Client: The target is a YraN family protein from an uncultured Parolsenella species. Where does my 67-residue minibinder sit on it?

Target: MNACEMGDRPIGELTPHEVGAIGEQIAATFVEKTLGFKVIERNWHSAYGEADVIATDDSTLYFVEVKTRVWLGEDELIYPEIAVDEAKLKRYENIIAAYLQRYVNPPRAQFDVAAVVIDRPHHAALHYKPNVSLRDEL

Starting binder: MRYFVFRNANGNLVAAEKQDEKTMHLPHNLSDRDDEDAFKSVEEISEEEYERAKAELREIAERRARQ

The two are predicted to dock like this:
């Protein structure tokens, strides 16, 4: 049995939507199983945009952006960049503020990034950067 | 799985979500603010209605991002 056909199409044939969905599931699993947080929202939608994963440890809300790519071995492996420009950071701040409206006393919230590289069927690598801000990359 | 939309005082969509019944985090605290993004009502809806709400919210967010 060809490893690229283990119930799914070869990774090179995945659509951008499928790649994103796979990466999100990998990140959600990492957040739950490795970080020990409880995932409370997937693809939460607001008029400012959507949050990929929202998780909690009962004192902090973690808003996780998932960036995913497929790597076929054709070039040097490069993880998705974690840097977030000012406009995108502002959008995430608005998304967070919208979500927090449900609380009388909102918990602490932070913005994390998960960079996922799918490199073969049923395998991916993940880099996780907690508490991202506009100036961290300088 | 349960599905919800949040609307402002004018009835416009401001957010939508789905909740697993076993781990449900009910969206029950509504804002007393008076701005256009304030959550003034929450309504439980069908999955089909939720998919339509998601598409509408994505379009609204894309328009805001272009401005």
């Amino acid at each position: 049995m060809n490893a690229c056909e283990m119930g799914d199409r070869p990774i090179g044939e995945l659509t951008p939507h499928e790649v994103g969905a796979i990466g999100e599931q990998i990140a959600a699993t990492f957040v739950e199983k490795t970080l020990g947080f409880k995932v409370i929202e997937r693809n939460w939608h607001s008029a400012y945009g959507e949050a990929d994963v929202i998780a909690t440890d009962d004192s902090t809300l973690y808003f996780v952006e998932v960036k995913t790519r497929v790597w076929l071995g054709e070039d040097e492996l490069i993880y998705p960049e974690i840097a977030v420009d000012e406009a995108k950071l502002k959008r995430y701040e608005n998304i967070i503020a919208a979500y927090l409206q449900r609380y009388v006393n909102p918990p602490r919230a932070q913005f994390d990034v998960a960079a996922v590289v799918i490199d073969r069927p049923h395998h991916a690598a993940l880099h996780y950067k907690p508490n991202v801000s506009l100036r961290d990359e300088l | 799985m349960r599905y919800f939309v949040f609307r402002n005082a004018n009835g416009n969509l401001v957010a939508a979500e789905k909740q697993d019944e076993k781990t449900m985090h009910l969206p029950h605290n509504l804002s007393d603010r008076d701005d256009e993004d304030a959550f003034k009502s929450v309504e439980e809806i069908s999955e089909e209605e939720y998919e339509r709400a998601k598409a509408e919210l994505r379009e609204i967010a894309e328009r805001r991002a272009r401005q």

Consultant: It covers the target's strand and loop around Trp44 to Tyr48, and the helix bearing Gln101 and Arg102. The binder's second strand pairs with the target's backbone, flanked by binder loops and a helix. All structures and outcomes here are computed, so real binding may differ. Each step is compared with the template, the best design so far.

Client: What does the substitution E17R do? The binder's strand residue Glu17 hydrogen-bonds to and rests against the target's Trp44, forms a salt bridge with Arg102, and lies near Glu41.

Consultant: Predicted affinity falls sharply, and no reliable pose emerges. Arginine might suit Glu41, but it probably clashes in charge with Arg102 and forfeits the Trp44 hydrogen bond.

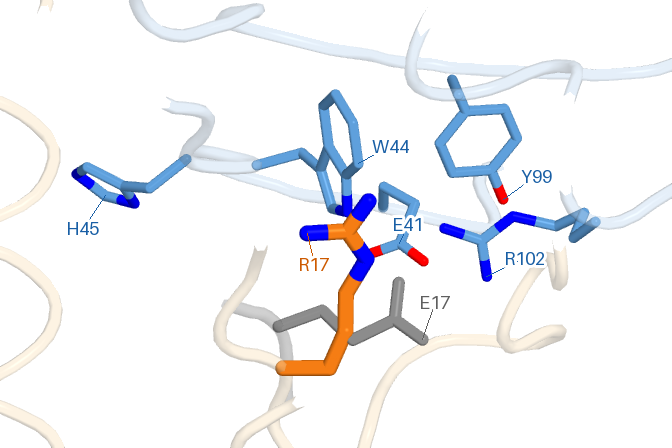
E17R overlaid on the earlier pose, with the old side chain gray, the new one orange, and target residues including Trp44 and Arg102 blue. In every panel, a dashed line is a polar contact in that particular model; the discussion ignores those that don't recur across predictions.

Client: And K22S? Lys22, in a binder loop, has no lasting contact with the target.

Consultant: This is expected to be a stronger binder and becomes the template. Ser22 makes a backbone hydrogen bond with the target's Lys38. The binder's Thr23 also meets the target's Ile40, and its Pro27 reaches Arg102 and Tyr103. Removing a positive charge near Lys38 may let the loop settle closer.

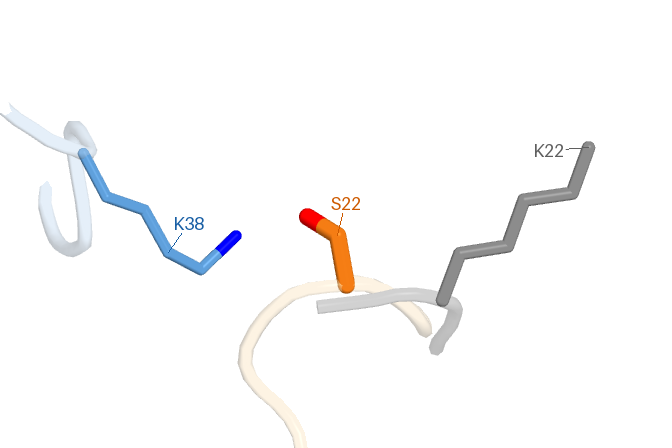
K22S beside the target's Lys38.

Client: What about H25W? This binder loop histidine hydrogen-bonds to the target's Tyr99 in the starting design, but has no stable partner in the template.

Consultant: It is predicted to weaken binding greatly, leaving the pose uncertain. Tryptophan may be too bulky here, though no contacts are available to confirm that.

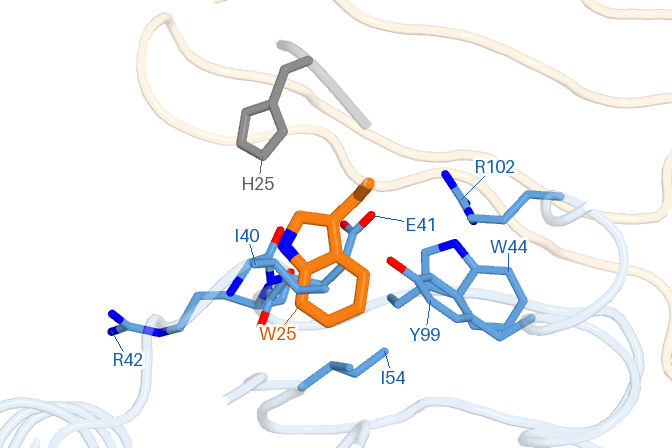
H25W overlaid on the earlier pose, near target residues including Ile40, Trp44 and Tyr99.

Client: Suppose we take E17V, with the binder's Glu17 still engaging the target's Trp44 and Arg102.

Consultant: Expect a much weaker binder, again without a dependable pose. Valine adds no charge, so repulsion alone cannot explain both results at this position. The likelier common cause is losing glutamate's hydrogen bond and salt bridge.

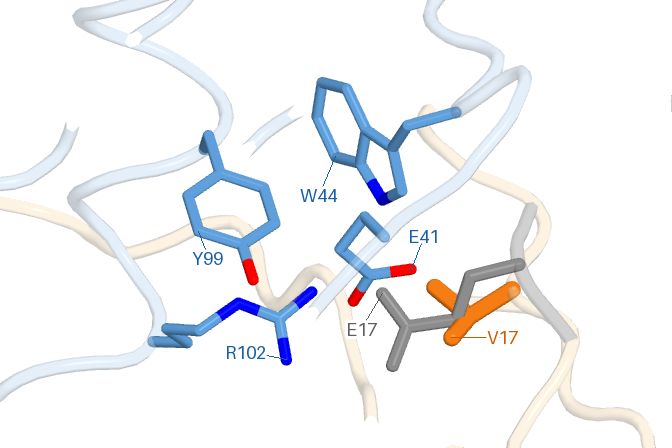
E17V overlaid on the earlier pose, with the target's Glu41, Trp44, Tyr99 and Arg102.

Client: How does Q19K fare? Gln19, on the same binder strand, only grazes the target's Glu41 and Arg102.

Consultant: Predicted affinity rises, and the template now carries K22S+Q19K. Lys19 forms a salt bridge with Glu41, which seems to outweigh having Arg102 nearby. Elsewhere, the binder's Phe39 gains the target's Ala98, while its Asn29 leaves Val104.

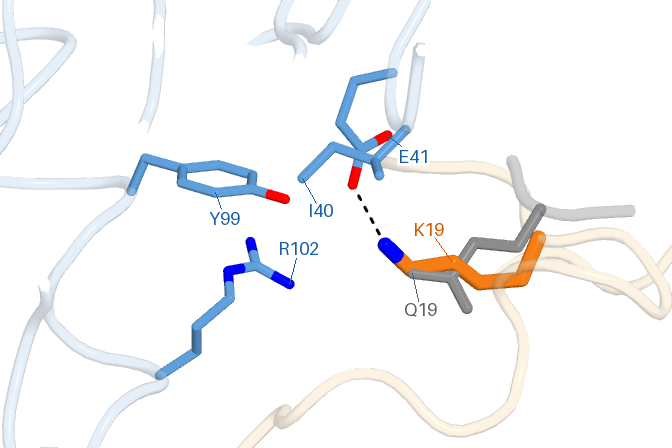
Q19K among the target's Ile40, Glu41, Tyr99 and Arg102.

Client: And S22D? In this template, the binder's Ser22 no longer holds a consistent contact.

Consultant: Predicted affinity is about level, so serine stays. Asp22 just brushes the target's Lys38, with no salt bridge. Since serine and aspartate do similarly, the earlier gain may come mostly from removing lysine.

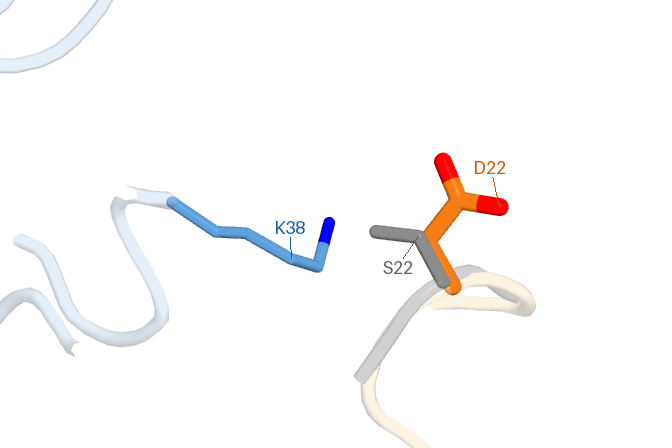
S22D next to the target's Lys38.

Client: What happens with R33V? The binder's loop residue Arg33 leans on the target's Gln101.

Consultant: That is predicted to weaken binding. Val33 has no regular partner, and the binder's Phe39 loses the target's Ala98. A short, branched, nonpolar side chain may suit this loop poorly.

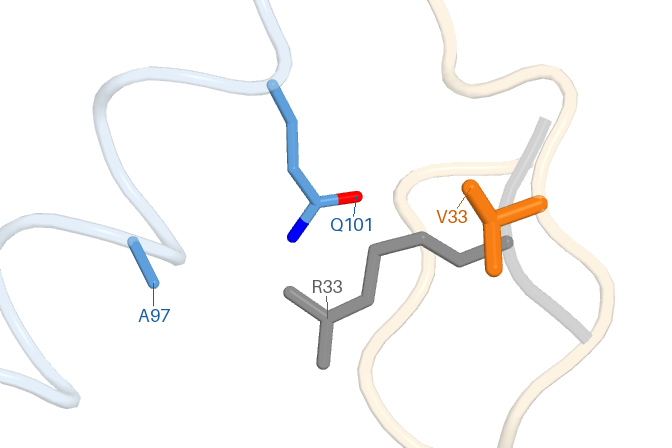
R33V near the target's Ala97 and Gln101.

Client: Then V14A? The binder's Val14 pairs its backbone with that of the target's Ala47.

Consultant: Predicted binding is essentially unchanged, and valine remains. Ala14 keeps the hydrogen bond, which needs no particular side chain, and the binder's Ala15 picks up the target's Ser46.

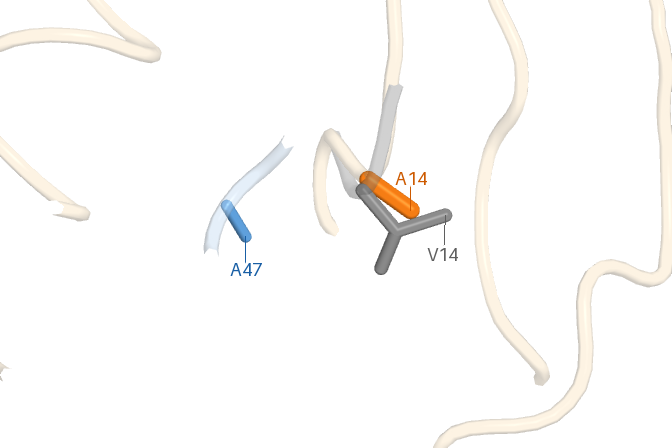
V14A beside the target's Ala47.

Client: What of R58L? Arg58, on the binder's helix, makes a salt bridge with the target's Glu50.

Consultant: Predicted affinity holds steady, so the template stands. Leu58 finds no lasting contact, suggesting that the bridge contributes little, as is common for exposed charge pairs.

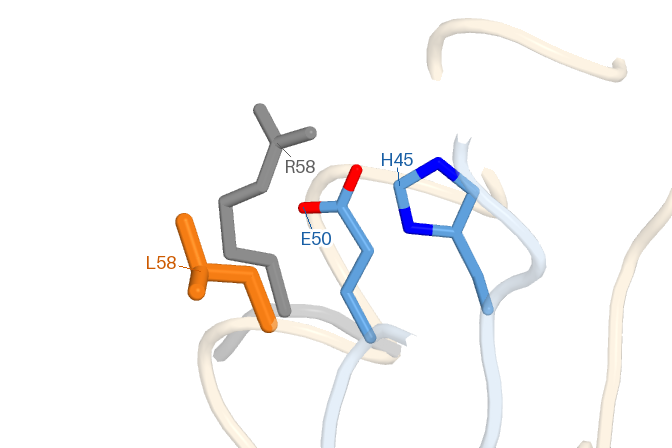
R58L with the target's His45 and Glu50.

Client: And V14D, at the binder valine whose backbone bonds to the target's Ala47?

Consultant: Here predicted affinity falls steeply. That bond survives and Ala15 gains the target's Ser46, but the binder's Asn29 loses its backbone pairing with Arg102, Asp37 its packing against Tyr48, and Phe39 its contact with Trp44. Aspartate favors strands poorly and is costly to shield from water, which may unsettle the surrounding interface.

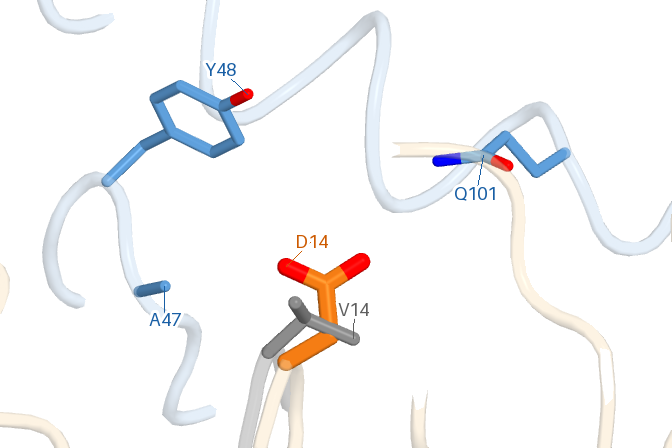
V14D near the target's Ala47, Tyr48 and Gln101.

Client: How about R64L? The binder's Arg64, late in the helix, lies against the target's Ala47 and Tyr48.

Consultant: The variant is expected to be a weaker binder. Leu64 touches only Tyr48. Arginine's reach probably matters, as may its ability to hydrogen-bond to Ala47's backbone, seen in the starting design.

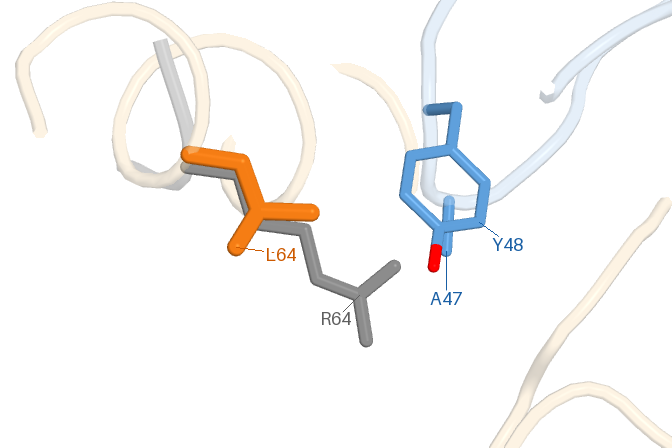
R64L beside the target's Ala47 and Tyr48.

Client: What does R33I do, replacing the binder arginine that rests on the target's Gln101?

Consultant: Predicted affinity falls. Ile33 keeps that contact and the binder's Ala15 gains the target's Ser46, so the contacts don't explain the decline. Together with valine, it suggests this loop prefers a flexible, polar residue to a branched, nonpolar one.

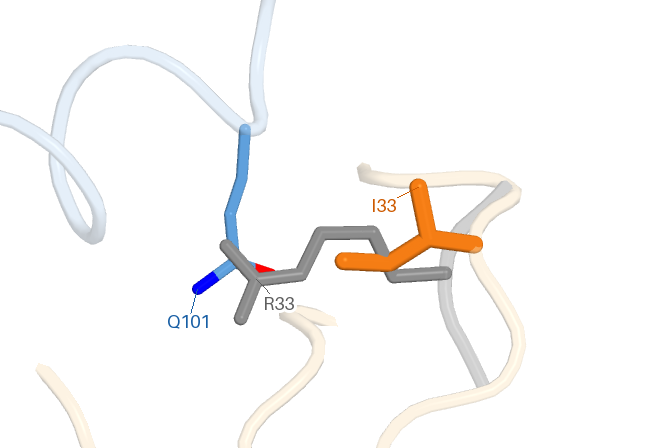
R33I by the target's Gln101, with the old binder overlaid on the new pose.

Client: And S31R? Ser31, in that binder loop, touches and hydrogen-bonds to the target's Gln101.

Consultant: It is predicted to weaken binding. Arg31 still touches Gln101, but without the hydrogen bond. Although Ala15 gains the target's Ser46, the binder's Pro27 stops packing against Arg102 and Tyr103, and Asn29 loses its backbone pairing with Arg102. The larger side chain plausibly displaces the loop.

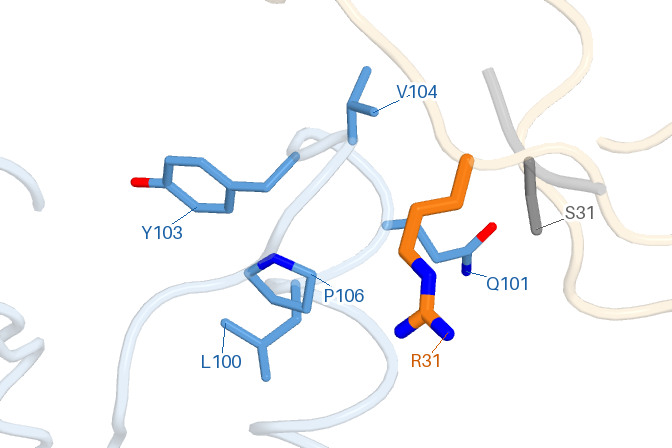
S31R among target residues including Gln101, Tyr103 and Val104.

Client: What about K18R? The binder's strand residue Lys18 merely skims the target's Glu41 and Arg42.

Consultant: No real change in affinity is predicted, and lysine stays. Arg18 skims the same residues plus Asn43. The charge is preserved, and the position appears peripheral.

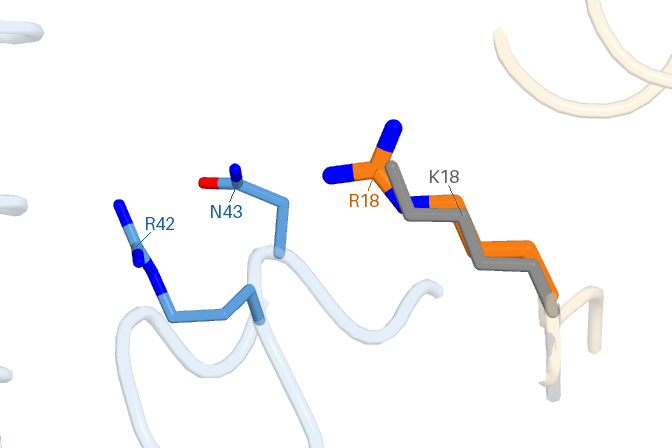
K18R near the target's Arg42 and Asn43.

Client: And R58I, where the binder's arginine bridges to the target's Glu50?

Consultant: This is expected to bind about as well as the template, which keeps arginine. Ile58 gives up the bridge and settles against the target's His45. Like leucine, it suggests the bridge is dispensable.

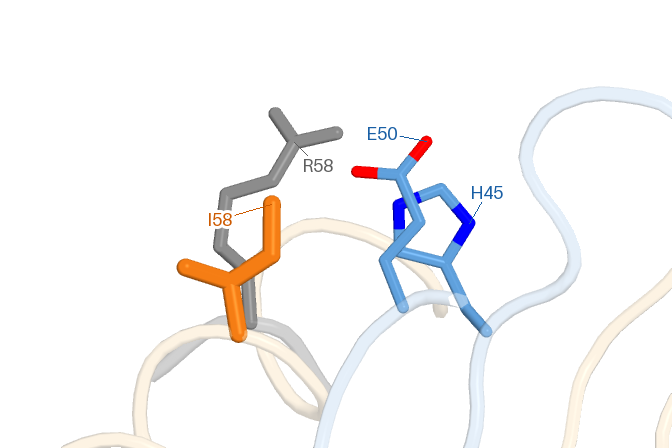
R58I with the target's His45 and Glu50.

Client: How does F39L go? The binder's loop residue Phe39 contacts the target's Trp44, Ala98 and Gln101, and its backbone hydrogen-bonds to Gln101.

Consultant: Predicted affinity hardly moves, so phenylalanine is retained. Leu39 keeps both Gln101 interactions but loses Trp44 and Ala98, while the binder's Pro27 slips off Arg102. The Gln101 interactions may matter more than the aromatic ring.

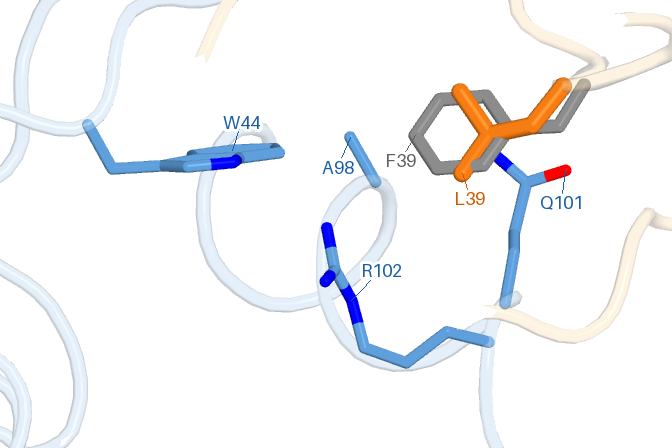
F39L amid the target's Trp44, Ala98, Gln101 and Arg102.

Client: What about V14L, again where the binder's backbone pairs with the target's Ala47?

Consultant: It is predicted to strengthen binding and joins the template. The backbone bond persists and Ala15 gains the target's Ser46, but that also happens with alanine and aspartate. The binder's Ser31 and Arg33 stop packing against Gln101, and its Ala61 leaves Tyr48. The contacts don't explain the gain; leucine may simply support the binder's own packing better.

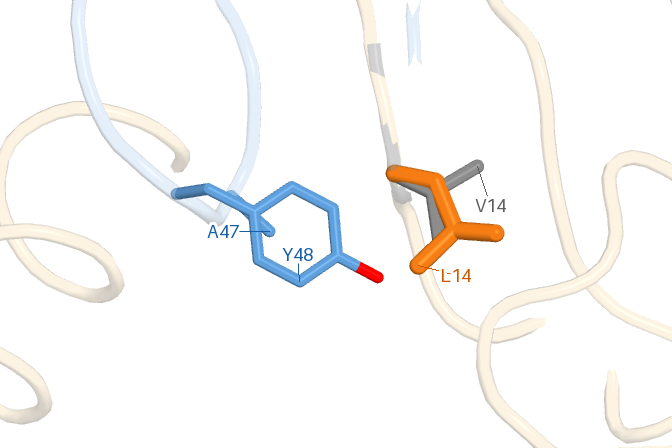
V14L beside the target's Ala47 and Tyr48.

Client: And H28R? His28, in a binder loop, makes only glancing contact with the target's Arg102.

Consultant: Predicted binding stays much the same, so histidine remains. Arg28 has no stable partner. The binder's Thr23 and Leu26 leave the target's Ile40, and Pro27 leaves Tyr103, suggesting those contacts are individually minor.

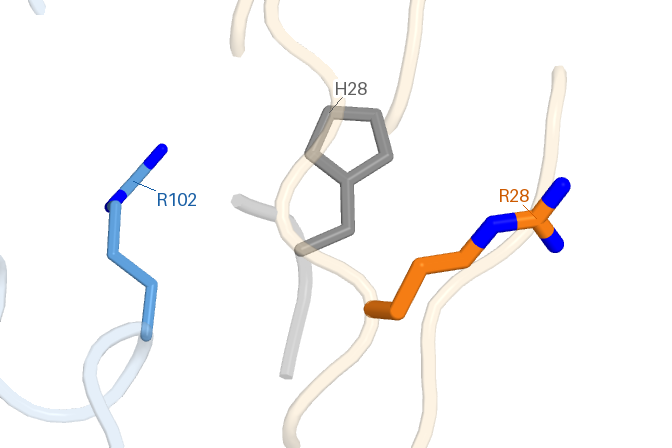
H28R near the target's Arg102.

Client: Which design comes out best overall?

Consultant: The one carrying V14L+Q19K+K22S. It is expected to be a much stronger binder than the start, and its interface is predicted with confidence.

Final binder: MRYFVFRNANGNLLAAEKKDESTMHLPHNLSDRDDEDAFKSVEEISEEEYERAKAELREIAERRARQ

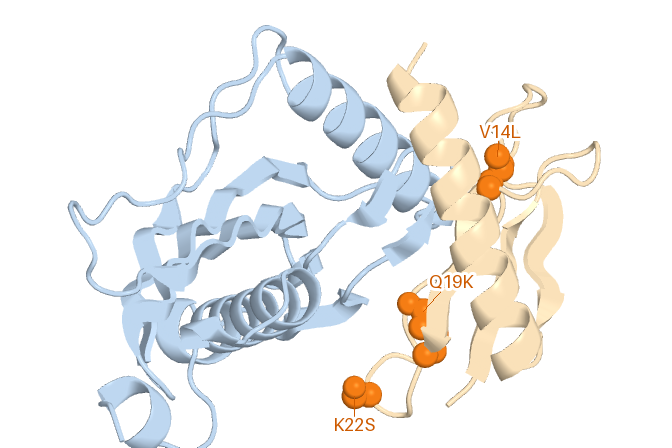
The final complex, with the target pale blue, the binder pale orange and the side chains that differ from the start as orange spheres.

Client: So what does this target want from a binder?

Consultant: The predictions favor a strand whose backbone at binder positions 14 and 16 pairs with the target's Ala47 and His45. That strand should carry a nonpolar residue at 14, leucine being the best tried, glutamate at 17 for the target's Trp44 and Arg102, and lysine at 19 for its Glu41.

In the binder's loops, they favor a small polar residue at 22, histidine at 25, serine at 31 to hydrogen-bond with the target's Gln101, and arginine at 33. The binder's Asn29 and Asp37 also hydrogen-bond to the target's Arg102 and Tyr48, respectively, though neither is substituted here. On the helix, arginine at 64 suits the target's Ala47 and Tyr48. Binder positions 18, 28, 39 and 58 tolerate the substitutions tried.

The predictions argue most strongly against replacing the binder's Glu17, or placing aspartate at 14 or tryptophan at 25. They also disfavor lysine at 22, arginine at 31, valine or isoleucine at 33, and leucine at 64.